Target, a DUF721 domain-containing protein from Fusobacterium (possibly just one domain): MKIQVHKLFDIVQEEFQKSAPMQEIFLKSHWENIVGKYSKYSEILWFREGKLCIKVYNSMALQHMYMNKNKILVKIQEYAKKKAIIIEDVKYLLEGKYE

Starting antibody Fv: VH: QVQLVQSGAEVKKPGASVKVSCKASGYTFHDSFIHWVRQAPGQGLEWVGWILPEYGPTFYAQKFRGRVTMTRDTSISTAYMELSRLRSDDTAVYYCARLWNLDHAAVLDYWGRGTLVTVSS VL: QAVLTQPPSVSGAPGQRVTISCTGSSSNIGAGLEVHWYQQLPGTAPKLLIYGNNNRASGVPDRFSGSKSGTSASLAITGLQAEDEADYYCQSSGESLNATVFGGGTQLTVL

The predicted pose of the binder on its target:
């Protein structure tokens, strides 16, 4: 089997893009496209070991997103599979201040 | 059918703590928020806070911060509200209620029957 | 702090129409925040009546209706019946979108 230099470069690029930091960057950079209106009320805090942590800016948004979590997960997984990213768990955290 | 079964009435002295339970049945307990609402005798409804049972985050109304703690035990589908440093104006019926899964904010579709907490010397 | 103001009491005779107002401000109801309504019969827990301003909960008769205009919401009861005698509460969210707020409640008496 013969591997040309440009094919080896492509293979190395694919392996690099599968790394946890690159997977997180991909999800963060596409957040608005993934969740649409919910991007105004949230952001990805981190992604590691198949666990996605989403920071949500207020209690009303948290309740809306959580009650729709299965629909949101489907949208996230559709984008994630473009880069072979496996989402096993999603967690929502409230950032809001005291009121 | 959805039910929220609350613990029985409590009589406490000022300065004590009370822990009210709310056992859920008829739905997947960790899929929905539990809100706590109280009602002093002859008074209106007053929101205390909520808990998300799946992993335990809470949010409390400002009036109760520092005195209220909401917890849950998912193995028995039960939410708890503990109120400390009780005073006479904490006398109320304490309700738990379930957040309804709709595209509408903060709709509480099923309520427990309430737990009367009486604080008297 | 967001406040929802309801009349303390209203009354009506059987068969009549009554309305219960829920007045907020330009920063809550006037900003598009939804209003929900609960009925509390004597000695019982509150029960969801109207949600999302004007949607009836399951099993609620169509003589109950909700509306919202400007900074106020309204619950209307037509064909008033003795069993409608109860306390009625409106609910919305606080200005920060973190708190849930109830109106002060309205005691409906059926004469």
């Amino acid at each position: 089997m013969k591997i040309q230099v440009h094919k080896l470069f492509d293979i190395v690029q694919e392996e690099f893009q599968k790394s946890a930091p690159m997977q997180e960057i991909f999800l963060k950079s596409h957040w608005e496209n993934i969740v649409g209106k919910y991007s105004k009320y949230s952001e990805i805090l981190w992604f590691r070991e198949g666990k996605l942590c989403i920071k949500v800016y207020n209690s009303m948004a948290l309740q809306h997103m959580y009650m729709n979590k299965n629909k949101i997960l489907v949208k996230i997984q559709e984008y994630a599979k473009k880069k072979a990213i496996i989402i096993e768990d999603v967690k929502y955290l409230l950032e809001g201040k005291y009121e | 059918q959805v039910q929220l079964v609350q613990s029985g009435a409590e009589v406490k002295k000022p300065g004590a703590s009370v822990k009210v339970s709310c056992k859920a049945s008829g739905y997947t307990f960790h899929d929905s928020f539990i809100h706590w609402v109280r009602q002093a005798p002859g008074q209106g409804l007053e929101w205390v806070g909520w808990i998300l049972p799946e992993y335990g985050p809470t949010f409390y109304a400002q009036k109760f911060r520092g005195r209220v703690t909401m917890t849950r035990d998912t193995s028995i589908s039960t939410a708890y509200m503990e109120l400390s440093r009780l005073r006479s104006d904490d006398t109320a019926v304490y309700y738990c209620a379930r957040l309804w899964n709709l595209d509408h904010a903060a709709v509480l579709d099923y309520w427990g029957r309430g737990t009367l907490v009486t604080v008297s010397s | 702090q967001a406040v929802l103001t309801q009349p303390p009491s209203v009354s009506g005779a059987p068969g009549q129409r009554v309305t219960i107002s829920c007045t907020g401000s330009s920063s809550n109801i006037g900003a598009g925040l939804e209003v929900h309504w609960y009925q509390q019969l004597p000695g019982t827990a509150p029960k969801l009546l109207i949600y999302g301003n004007n949607n009836r909960a399951s099993g609620v008769p169509d003589r109950f209706s909700g509306s919202k205009s400007g900074t106020s919401a309204s619950l209307a009861i037509t064909g008033l019946q003795a069993e409608d005698e109860a306390d009625y509460y409106c609910q919305s969210s606080g200005e920060s979108l973190n708190a849930t707020v109830f109106g002060g409640g309205t005691q409906l008496t059926v004469l």

The site centred on a helical stretch of the target, from Ser59 to Lys69, with loop residue Asn58 and strand residues Lys91, Tyr92 and Leu94 alongside. VH covered most of it, while the third VL loop met Asn58, Ser59 and Met60. Numbering is sequential along each chain, and residues without a VH or VL label belong to the target.

All structures and binding effects came from computation, not experiment. Each design was made from, and compared with, the best one so far, called the reference.

With VH E54M + VL L97T, predicted affinity fell steeply. VH Glu54 had hydrogen-bonded to Tyr66 and formed a salt bridge with Lys69, while VL Leu97 had rested against Asn58 and Met60. The design could not be placed reliably, but losing the charge, shrinking the hydrophobic side chain, or both may have been responsible.

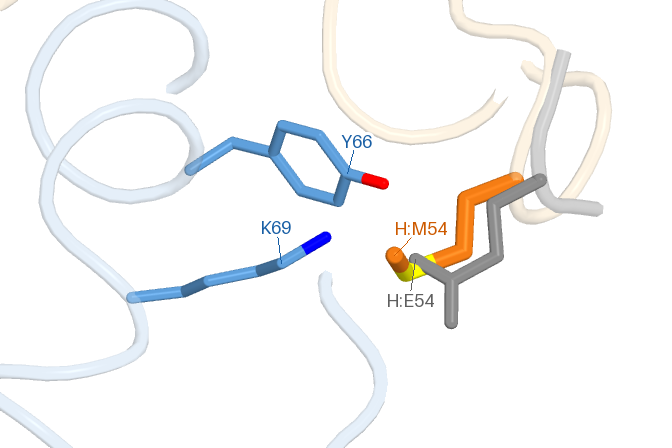
VH E54M beside target Tyr66 and Lys69, with the old side chain gray, the new one orange and target residues blue. Throughout, dashed lines are the polar contacts of just the one model drawn; the text follows the consensus of the predictions, so the two can differ.

VH L52M + VL E95Y lowered predicted affinity. VH Leu52 had lain against the Tyr66 ring, whereas VL Glu95 had no consistent partner. A flexible methionine may have supported that ring less well, though the binding geometry was uncertain and neither swap was tried alone.

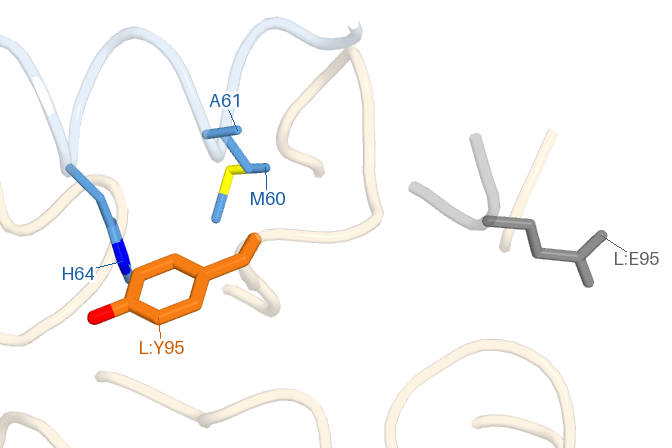
VL E95Y with target Met60, Ala61 and His64.

For VL S93R + VL S96D, predicted affinity was much lower. VL Ser93 had sat against Met60, and VL Ser96 had grazed Asn58. No dependable structure emerged, but a long, charged arginine could have crowded the methionine, and the aspartate added another charge at the rim.

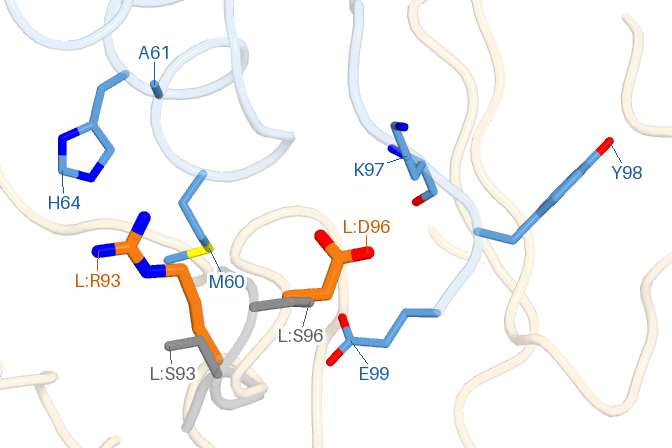
VL S93R + VL S96D with target residues including Met60, His64 and Lys97.

Predicted affinity fell with VH H30A + VL S96R. VH His30 had bonded to Tyr66 through its backbone, which alanine could also do, and VL Ser96 had hardly reached the target. With the new arrangement unresolved, the contacts did not explain the loss.

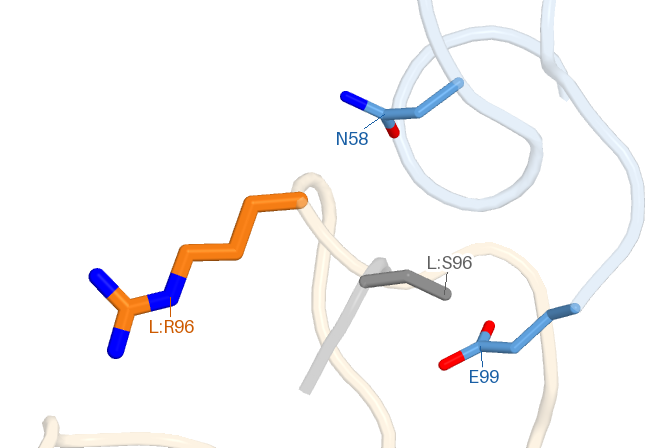
VL S96R with target Asn58 and Glu99.

VH A106L raised predicted affinity greatly and became the reference. In the third VH loop, alanine had touched only Met60, whereas leucine lay across Gln63, His64 and Met67. The larger aliphatic side chain probably covered helix surface that a methyl group could not reach. Elsewhere, VH Asn101 gained a hydrogen bond to Asn68, and VH Glu54 lost its salt bridge with Lys69.

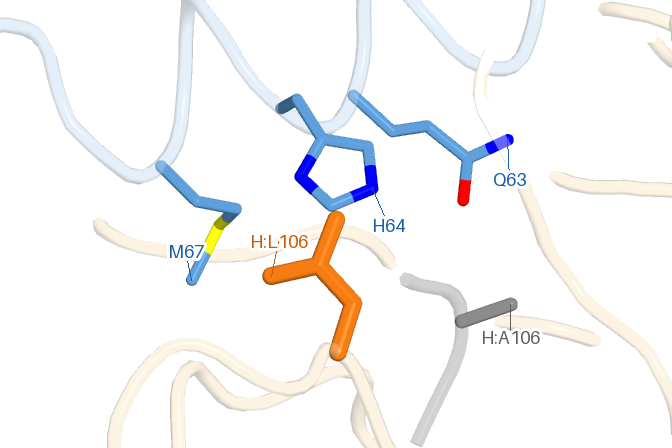
VH A106L with target Gln63, His64 and Met67.

VL N98D left predicted affinity about the same, and the reference stood. Aspartate, similar in shape to asparagine, kept the hydrogen bonds and packing with Ser59, which may explain the tolerance. It gave up contact with Asn58, while VH Asn101 added a bond to the Met67 backbone.

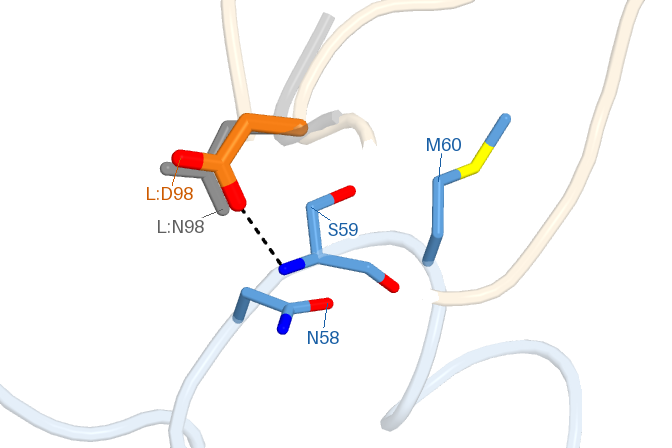
VL N98D with target Asn58, Ser59 and Met60.

After VH L106F, predicted affinity fell sharply. The ring met Met60 and Gln63 but abandoned leucine's contacts with His64 and Met67, and VH Phe33 also lost Met67. New contacts from VH Ala105 to Met60 and VL Asn98 to Ser59 did not compensate. A flat, rigid ring apparently fitted this patch less well than a branched chain.

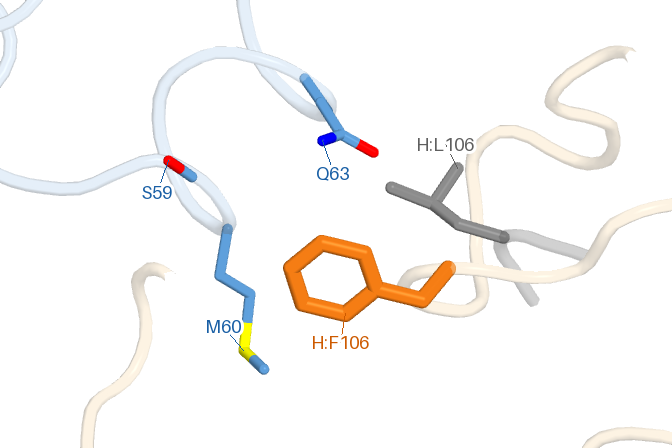
VH L106F with target Ser59, Met60 and Gln63.

VH S32F + VL S93W gave far lower predicted affinity. VH Ser32 had rested on Met67, and VL Ser93 had just brushed Met60. Large aromatics may not have had room beside these methionines, although there was no trustworthy model to show a clash at either position.

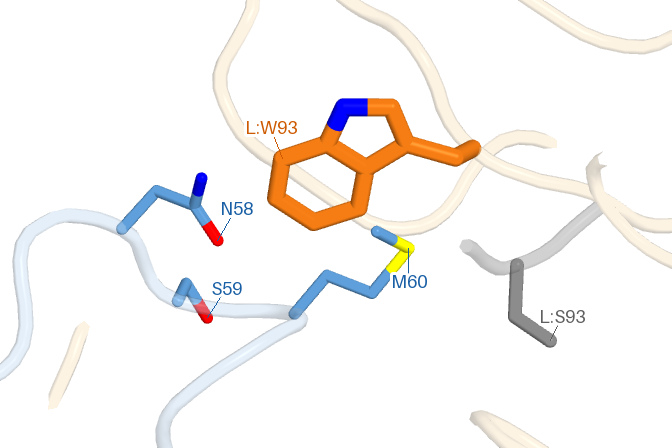
VL S93W with target Asn58, Ser59 and Met60.

Predicted affinity was much lower for VH L52F + VL N98Q, and its placement was unclear. Phenylalanine could have crowded Tyr66 where VH Leu52 had fitted. Equally, glutamine's extra carbon could have disturbed the hydrogen bonding to Ser59 that both asparagine and aspartate had managed.

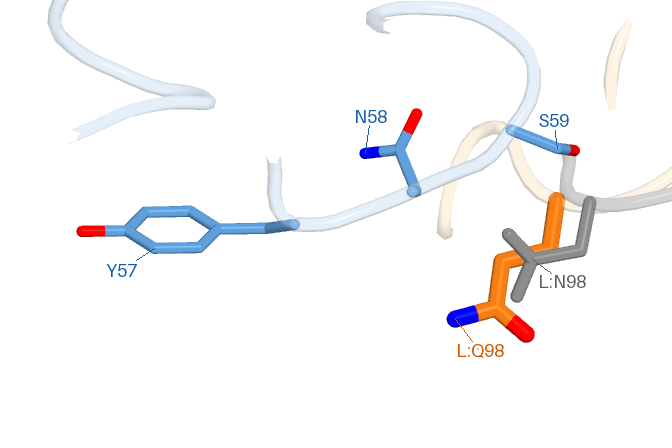
VL N98Q with target Tyr57, Asn58 and Ser59.

With VH L106Q + VL S93D, predicted affinity fell a long way. One swap put a polar amide where leucine had covered Gln63, His64 and Met67, and the other put a charge near Met60. Either may have been costly to shield from water, but the new contacts could not be established.

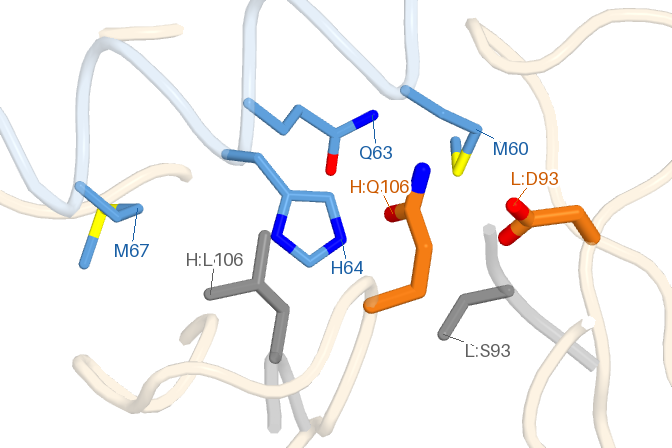
VH L106Q + VL S93D with target Met60, Gln63, His64 and Met67.

The single swap VH W50S made predicted affinity far lower. In the second VH loop, tryptophan had hydrogen-bonded to Ser59 while spanning Ser59, Leu62 and Gln63. The serine design had no well-defined binding mode, presumably because so small a side chain could replace neither the ring's surface nor its reach.

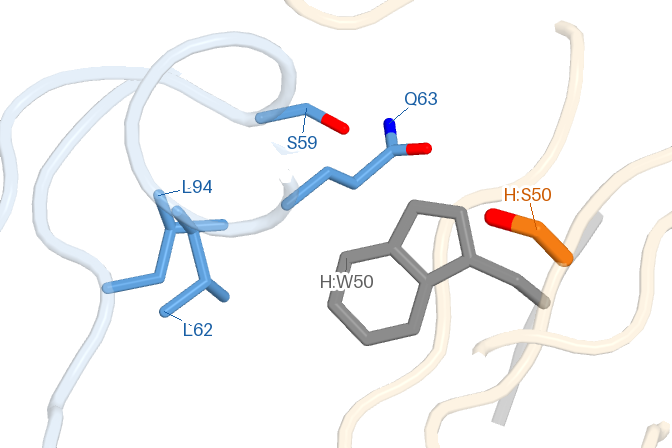
VH W50S with target Ser59, Leu62, Gln63 and Leu94.

VH F33Y + VH L106N brought a large fall in predicted affinity. VH Phe33 had sat centrally against Leu62, Gln63, Tyr66 and Met67, sharing Gln63 and Met67 with VH Leu106. Both swaps added polarity to this packed region, a plausible cause, though the complex was too uncertain to confirm it or divide the blame.

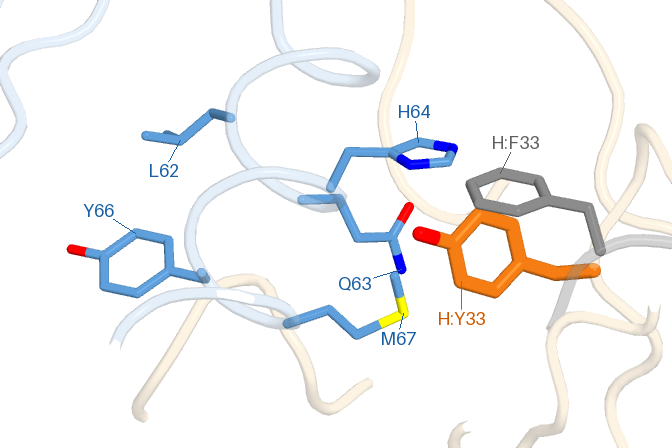
VH F33Y with target Leu62, Gln63, His64, Tyr66 and Met67.

Predicted affinity was essentially unchanged by VL E95S, which was not kept. Neither glutamate nor serine held a lasting contact with the target, so the charge seemed to matter little in this reference.

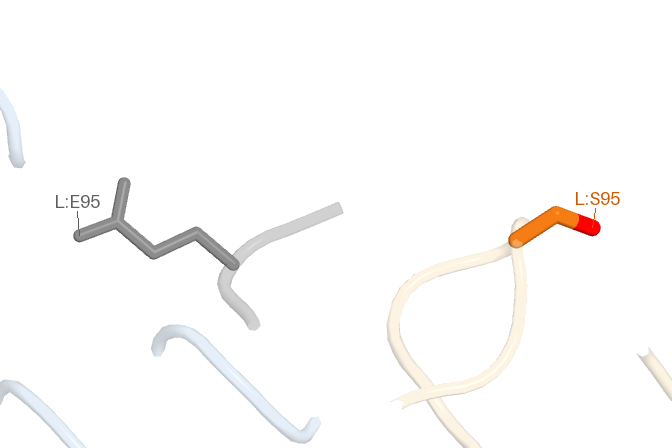
VL E95S, with no target residue near enough to draw.

For VH P57T + VL N98D, predicted affinity rose, and both swaps entered the reference. VH Thr57 lightly touched Leu94, where proline had made no regular contact, and VL Asp98 kept the bonds to Ser59. VH Asp31 gained a salt bridge with Lys69, and VH Tyr55 settled against Tyr66 as VH Glu54 lost its hydrogen bond there. Since VL N98D alone had been neutral, the gain likely came from the threonine or from the pairing, perhaps through a small shift of the second VH loop.

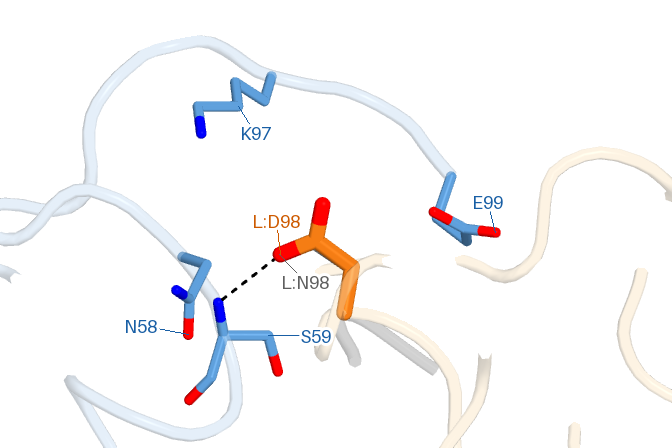
VL N98D with target Asn58, Ser59, Lys97 and Glu99.

Predicted affinity fell heavily with VH D31I + VH W50V. The swaps removed the acid paired with Lys69 and the ring that had met Ser59, Leu62 and Leu94, leaving no convincing bound structure. Given VH W50S, losing tryptophan might have been enough, but the salt bridge's share was unknown.

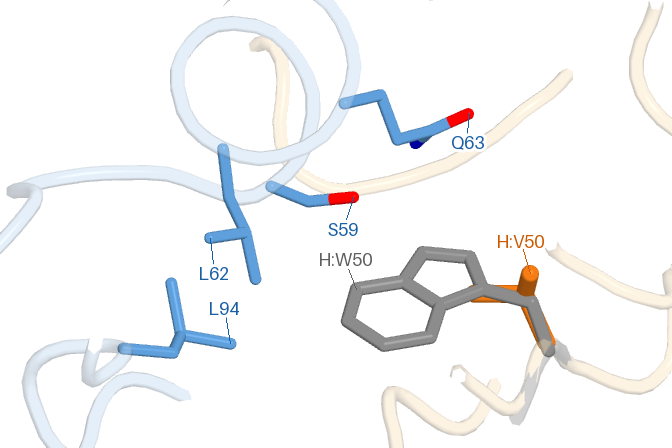
VH W50V with target Ser59, Leu62, Gln63 and Leu94.

VH Y55M had lower predicted affinity. Tyrosine had bridged helix and strand, contacting Tyr66, Lys91 and Tyr92 and hydrogen-bonding to the Val90 backbone. Methionine reached only Lys91 and Leu93, suggesting that the ring, its hydroxyl or both mattered. VH Glu54 regained its bond to Tyr66, while VL Asp98 lost the bond from its own backbone to Ser59.

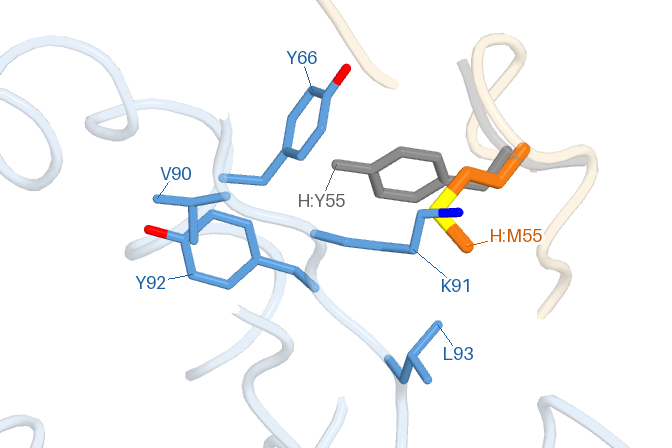
VH Y55M with target Tyr66, Val90, Lys91, Tyr92 and Leu93.

With VH W100A + VL G94D, predicted affinity was higher, and the design became the reference. VH Ala100 only skimmed Met67, as tryptophan had, and VL Asp94 made a faint new contact with Met60. VH Leu99 now packed against Met67, and VL Leu33 and VL Ser93 against Met60, although backbone bonds from VL Leu97 to Met60 and VL Asp98 to Ser59 were lost. The benefit may have been indirect, with the loops closing around both methionines, and neither swap could be credited alone.

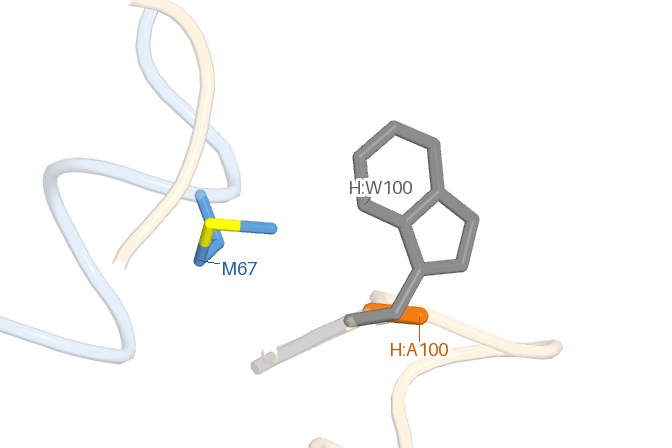
VH W100A with target Met67.

The best design overall carried VH P57T + VH W100A + VH A106L + VL G94D + VL N98D. Its predicted affinity was far higher than the start's, and its interface was modelled with confidence.

Its sequence: VH: QVQLVQSGAEVKKPGASVKVSCKASGYTFHDSFIHWVRQAPGQGLEWVGWILPEYGTTFYAQKFRGRVTMTRDTSISTAYMELSRLRSDDTAVYYCARLANLDHALVLDYWGRGTLVTVSS VL: QAVLTQPPSVSGAPGQRVTISCTGSSSNIGAGLEVHWYQQLPGTAPKLLIYGNNNRASGVPDRFSGSKSGTSASLAITGLQAEDEADYYCQSSDESLDATVFGGGTQLTVL

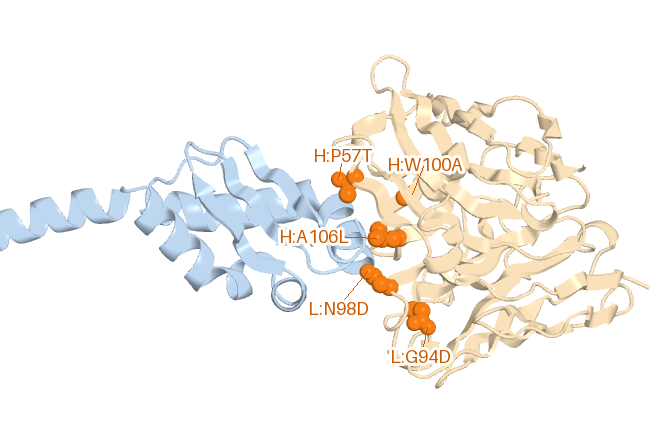
The whole final complex, with the target pale blue, the binder pale orange and side chains that differ from the start as orange spheres.

The predictions favored close, well-shaped hydrophobic packing along the target helix. The clearest preferences were for VH Leu106 over Gln63, His64 and Met67, VH Trp50 at Ser59 and Leu62, and VH Tyr55 between Tyr66 and the strand. VH Phe33 and VH Leu52 completed this surface, though they were changed only in paired swaps. Polar contacts joined VH His35 to Gln63, VH Asn101 to Asn68 and VH Asp31 to Lys69, while either asparagine or aspartate at VL 98 suited Ser59.

On the evidence of paired swaps, the predictions also favored keeping VH Ser32 and VL Ser93 small beside the methionines, threonine at VH 57, and VH Ala100 together with VL Asp94. They argued against shrinking VH Trp50, replacing VH Tyr55 with methionine, and putting alanine or phenylalanine at VH 106. Less certainly, they disfavored polar amides at VH 106 and bulk or charge at VL 93.